# Editing an antibody Fv against an archaeal NAC protein

The target was the nascent polypeptide-associated complex (NAC) protein of Thermoplasma volcanium. Its site comprised a methionine-rich helix with neighbouring strands and loops.

Target sequence: MIPGRMNSREMRRLMAQMGIKSTEMDDVKKVIFVGKEKDYVIENAQVTMIEAQGVKTFQVVGDFRETPKKQEGKKEETFPEDDIKLVMDQTGVAREKAIEALKAASGEPAQAILNLTQK

Starting Fv: VH: QVQLVQSGAEVKKPGASVKVSCKAFGYTFTSSYIHWVRQAPGQGLEWVGWIYPATGGTRYAQKFQGRVTMTRDTSISTAYMELSRLRSDDTAVYYCARFNIFETPGLDSWGQGTMVTVSS VL: DIQMTQSPSSVSASVGDRVTIACQASQYIERLLNWYQQRPGKAPQLLIYAASSLHSGVPSRFSGSGSGTDFTLTINSLQPEDFATYYCQQIYELPWTFGGGTKLEIK

All structures and binding outcomes here were predicted, with no experimental measurements behind them. Binder residues carry H: or L: for the heavy or light chain, target residues have no prefix, and numbering is sequential along each chain.

At the start, CDR-H3 covered a hydrophobic patch including Leu14, Met15, Met18 and Ile20, while CDR-H2 lay against Ala52, Gln53 and Val55. The light chain met Glu10, Arg13 and Gln17 on the helix. Each variant was compared with its parent, the best design up to that point.

## 1. L:Glu93Gln

When L:Glu93Gln went into CDR-L3, predicted affinity held. Both side chains only grazed Arg13 and Gln17, suggesting that the negative charge had contributed little. The parent was kept.

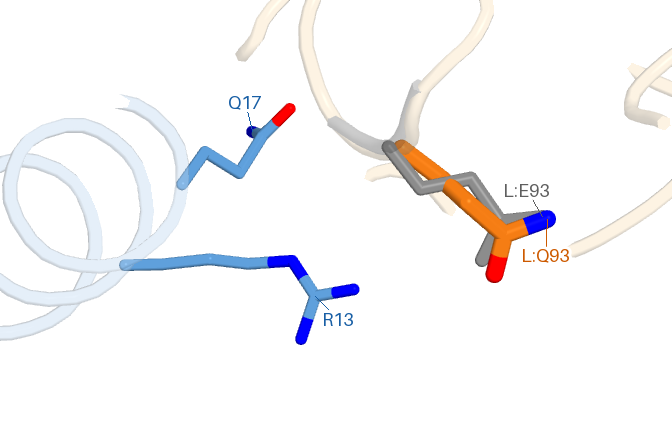
L:Glu93Gln beside Arg13 and Gln17, with the old side chain gray, the new one orange and target residues blue. These views use one predicted model apiece and draw its polar contacts as dashes; the text goes by what most predictions agree on, which may be fewer bonds.

## 2. L:Ser53Tyr

With L:Ser53Tyr in CDR-L2, the modelled Fv engaged the target about as well as the parent. Tyrosine preserved the hydrogen bond to the Arg5 backbone and added packing on that residue, but L:Arg31 lost its own bond there. These changes may have cancelled, and the edit was dropped.

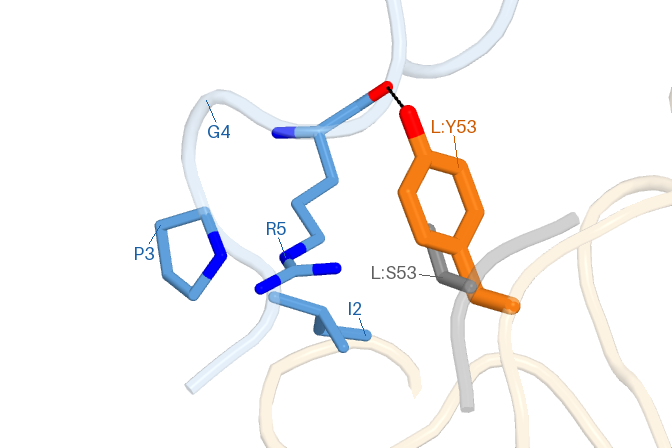
L:Ser53Tyr with Ile2, Pro3, Gly4 and Arg5.

## 3. H:Trp50Asn/H:Phe102Val/H:Pro105Tyr

Next came H:Trp50Asn/H:Phe102Val/H:Pro105Tyr, which worsened predicted binding and was discarded. In the parent's CDR-H3, H:Phe102 had rested on Met15, Ile20 and Ile50, and H:Pro105 on Met6. H:Trp50 in CDR-H2 had brushed Gln17 and Met18. The variant could not be placed reliably on the target. Valine may have underfilled the hydrophobic patch, but no single edit could be blamed.

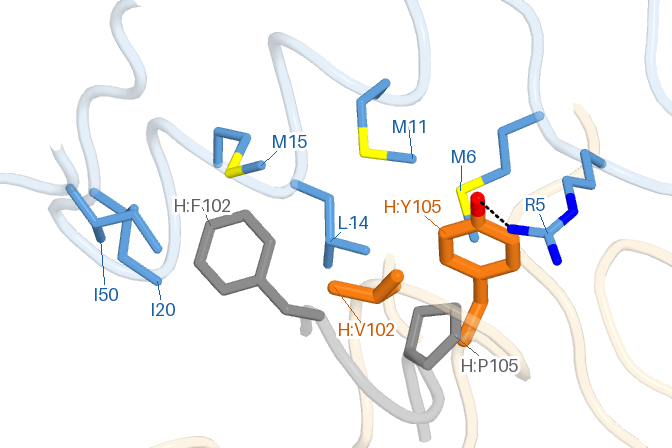
H:Phe102Val and H:Pro105Tyr with target residues including Met6, Met15, Ile20 and Ile50.

## 4. H:Ile101Leu

H:Ile101Leu left computed binding steady and was not kept. Both isomers sat against Met11, Leu14 and Met15, so this CDR-H3 position apparently tolerated different branching in a hydrophobic side chain of the same size.

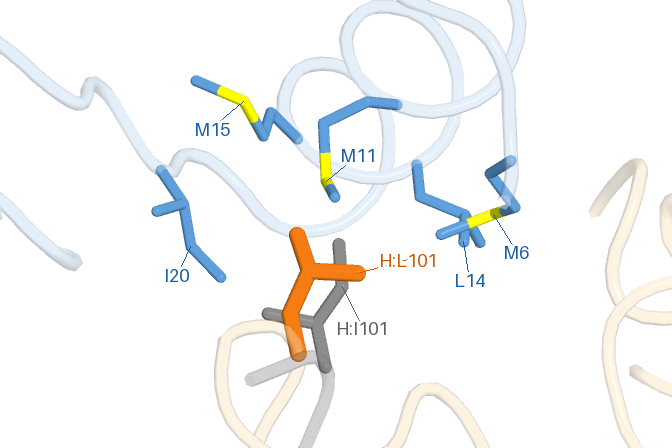
H:Ile101Leu among Met6, Met11, Leu14, Met15 and Ile20.

## 5. L:Glu30Gly

According to the prediction, the L:Glu30Gly variant bound much like the parent. Glycine removed a CDR-L1 carboxylate from beside the like-charged Glu10, but gave up most of the packing there, and the salt bridge from L:Arg31 to Glu10 disappeared. Any relief of repulsion may thus have been offset. The parent stayed.

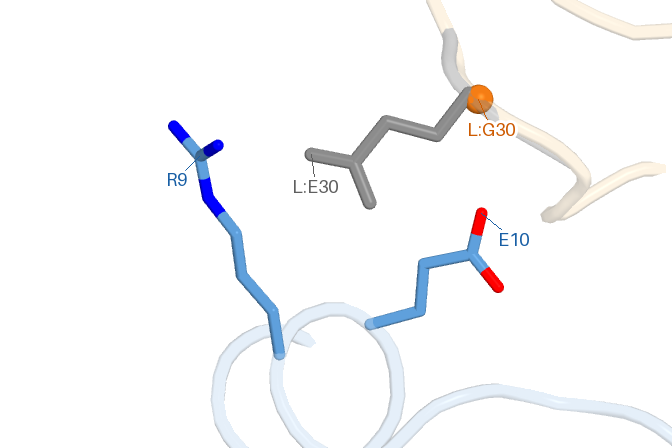
L:Glu30Gly next to Arg9 and Glu10.

## 6. L:Glu93Thr

Putting L:Glu93Thr into the binder left expected affinity about the same. Threonine formed a hydrogen bond to Arg13, which glutamate had hardly touched. Such bonds compete with water, which may explain the lack of benefit. The edit was set aside.

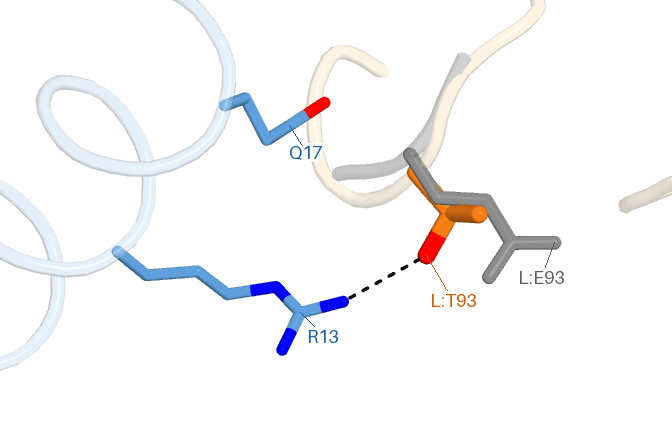
L:Glu93Thr with Arg13 and Gln17.

## 7. H:Tyr52Asn

With H:Tyr52Asn in place, predicted binding was slightly better than the parent's. The CDR-H2 tyrosine had leaned on Ala52 and Gln53. The smaller asparagine hydrogen-bonded to Gln53 instead, and H:Thr55 gained a bond to the same residue. Short polar partners seemed to suit this glutamine, and the variant became the parent.

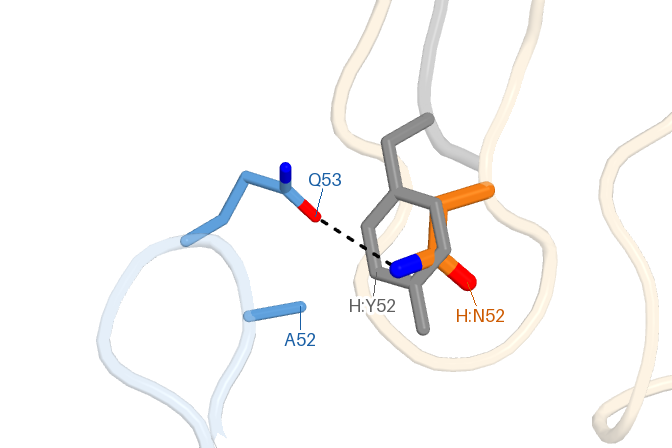
H:Tyr52Asn beside Ala52 and Gln53.

## 8. L:Ser53Thr

L:Ser53Thr followed, and made little difference to modelled binding. Serine had lain against Gly4 in this parent, whereas threonine met Arg5. H:Asn52 and H:Thr55 lost their hydrogen bonds to Gln53 while the H:Ser31 backbone gained one, suggesting that Gln53 could exchange partners. Serine was retained.

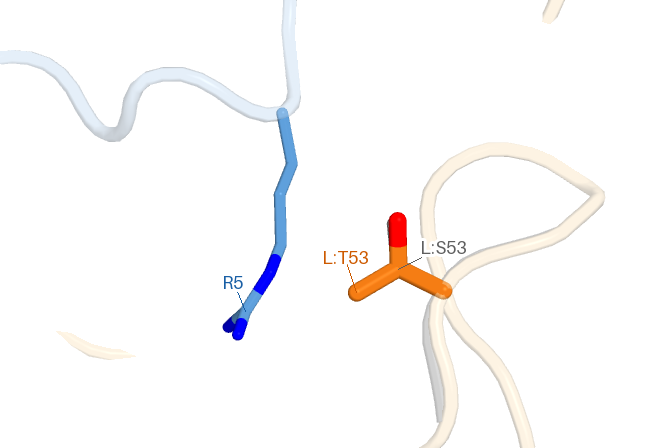
L:Ser53Thr near Arg5, with the old binder laid onto the new pose.

## 9. H:Trp50Gln/H:Gly57Gln/H:Phe102Tyr

Under H:Trp50Gln/H:Gly57Gln/H:Phe102Tyr, predicted binding deteriorated, so the parent stood. H:Trp50 had contacted Gln17 and Met18, H:Gly57 had skimmed Gln53, and H:Phe102 had covered Met15, Ile20, Ser22 and Ile50. No trustworthy pose emerged for the variant. Added polarity against largely nonpolar surfaces was a plausible cause, though the edits were not separated.

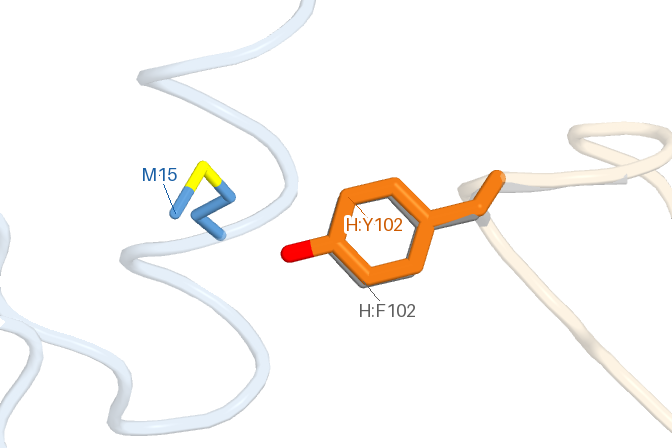
H:Phe102Tyr near Met15, with the old binder superimposed on the new pose.

## 10. L:Arg31Tyr

The L:Arg31Tyr variant was predicted to bind better than the parent, and replaced it. Tyrosine in CDR-L1 still packed against Glu10, but the salt bridge and backbone hydrogen bond to it were gone. Elsewhere, H:His35 reached Met18 and H:Trp50 bonded to the Gln17 backbone, while CDR-H3 lost some packing. These contacts did not clearly explain the gain.

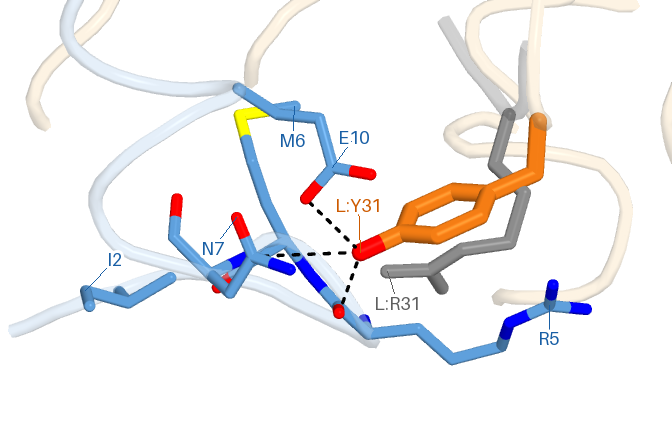
L:Arg31Tyr with Ile2, Arg5, Met6, Asn7 and Glu10.

## 11. H:Ala54Leu/H:Gly57Trp/L:Tyr31Arg

When H:Ala54Leu/H:Gly57Trp/L:Tyr31Arg was introduced, predicted affinity rose, and all three edits were carried forward. In CDR-H2, H:Leu54 reached Val55 where alanine had made no lasting contact. H:Trp57 lay on Met18 and Gln53, whereas glycine had only grazed Gln53. The restored L:Arg31 regained its salt bridge and backbone bond to Glu10 and also bonded to the Arg5 backbone.

Because the arginine merely reversed the previous edit, the added nonpolar packing in CDR-H2 was the likelier source of improvement. Neither heavy-chain edit was tested alone.

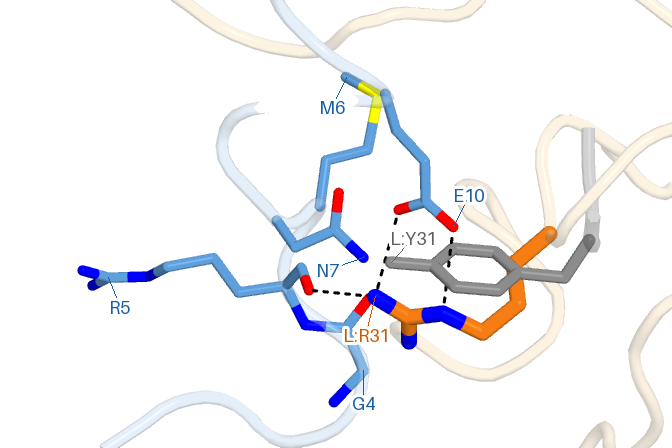
L:Tyr31Arg with Gly4, Arg5, Met6, Asn7 and Glu10.

## 12. H:Thr55Asn

With H:Thr55Asn in CDR-H2, the modelled Fv engaged the target far worse than the parent, and the edit was rejected. Asparagine kept the hydrogen bond and packing with Gln53 but lost Val55, and H:Trp57 came off Met18. Threonine's methyl group may have helped seat this loop. However, the Val55 contact had lapsed harmlessly in variants 1 and 6, before the loop was edited, so its loss was an incomplete explanation.

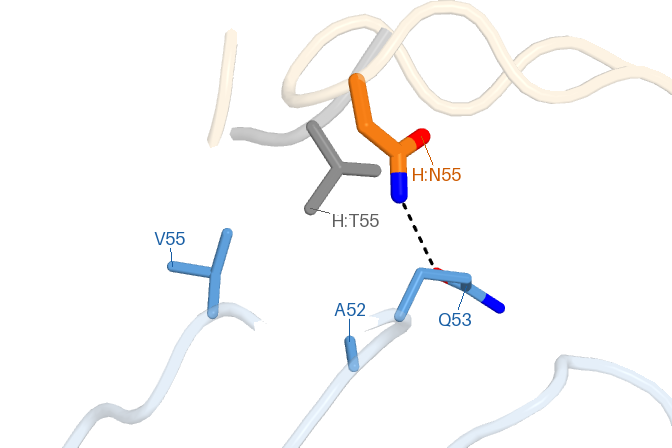
H:Thr55Asn beside Ala52, Gln53 and Val55.

## 13. L:Arg31Leu

Then came L:Arg31Leu, which left expected binding essentially unchanged and was not adopted. Leucine kept the packing and backbone hydrogen bond with Glu10 and touched Met1, but gave up the salt bridge and the bond to Arg5. As with tyrosine, a positive charge appeared dispensable here.

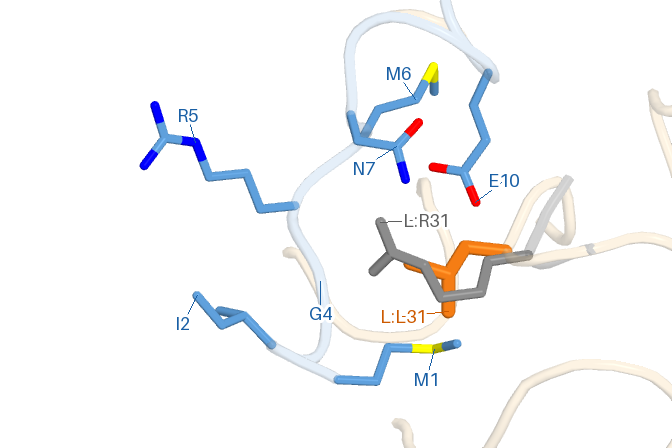
L:Arg31Leu with target residues including Met1, Arg5 and Glu10.

## 14. H:Thr55Trp

H:Thr55Trp made computed binding deteriorate sharply, and threonine stayed. The indole spread over Ala52, Val55 and Thr57, but the position lost its hydrogen bond to Gln53. H:Asn52 also lost its bond to Gln53, and H:Leu54 left Val55. The bulky ring probably made its contacts at its neighbours' expense.

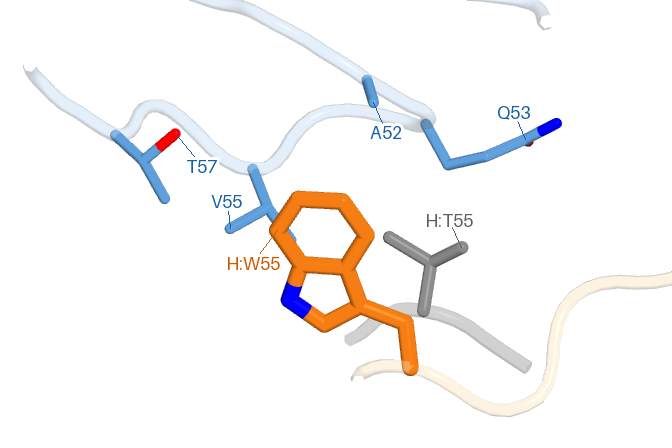
H:Thr55Trp with Ala52, Gln53, Val55 and Thr57.

## 15. H:Leu54Ala/H:Trp57Leu/L:Glu30Asp

According to the prediction, the H:Leu54Ala/H:Trp57Leu/L:Glu30Asp variant bound far worse than the parent, which was retained. H:Ala54 no longer reached Val55, and H:Leu57 lost Met18 and scarcely met Gln53. L:Asp30 behaved like glutamate, forming a salt bridge with Arg9 while sitting close to Glu10. This pointed to the lost CDR-H2 packing, without excluding a cost from aspartate.

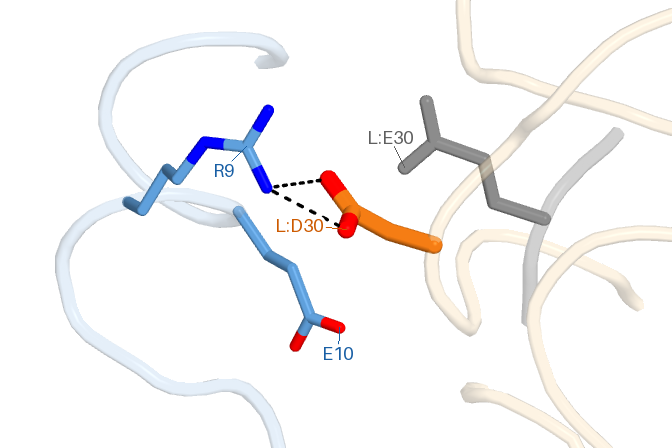
L:Glu30Asp next to Arg9 and Glu10.

## The final design and what the target wants

Variant 11 was the best overall, differing from the start by H:Tyr52Asn/H:Ala54Leu/H:Gly57Trp. It was predicted to bind far better than the starting Fv, with moderate confidence in the modelled interface.

Final Fv: VH: QVQLVQSGAEVKKPGASVKVSCKAFGYTFTSSYIHWVRQAPGQGLEWVGWINPLTGWTRYAQKFQGRVTMTRDTSISTAYMELSRLRSDDTAVYYCARFNIFETPGLDSWGQGTMVTVSS VL: DIQMTQSPSSVSASVGDRVTIACQASQYIERLLNWYQQRPGKAPQLLIYAASSLHSGVPSRFSGSGSGTDFTLTINSLQPEDFATYYCQQIYELPWTFGGGTKLEIK

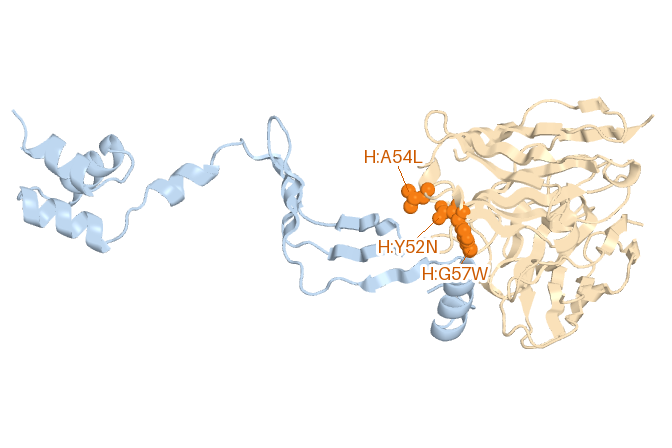
The final complex, with the target pale blue, the binder pale orange and side chains that differ from the start as orange spheres.

The predictions favored a CDR-H2 that combined small polar side chains with larger hydrophobic ones. H:Asn52 and H:Thr55 hydrogen-bonded to Gln53, while H:Leu54 and H:Trp57, supported only as a pair, covered Val55 and Met18.

The favored designs also kept nonpolar H:Phe99, H:Ile101 and H:Phe102 over the helix and adjacent strands, and H:Tyr33 and H:Trp50 near Met18. Leucine was an acceptable substitute for H:Ile101. CDR-L3 held Arg13 and Gln17 through backbone hydrogen bonds, with L:Trp96 also bonding to Gln17. Light-chain positions 30, 31, 53 and 93 were permissive, and none appeared to need a charge.

The predictions argued against replacing H:Thr55 with an amide or a bulky ring, and against the combination that shrank H:Leu54 and H:Trp57. They also disfavored both combinations that put a polar residue in place of H:Trp50 while altering H:Phe102.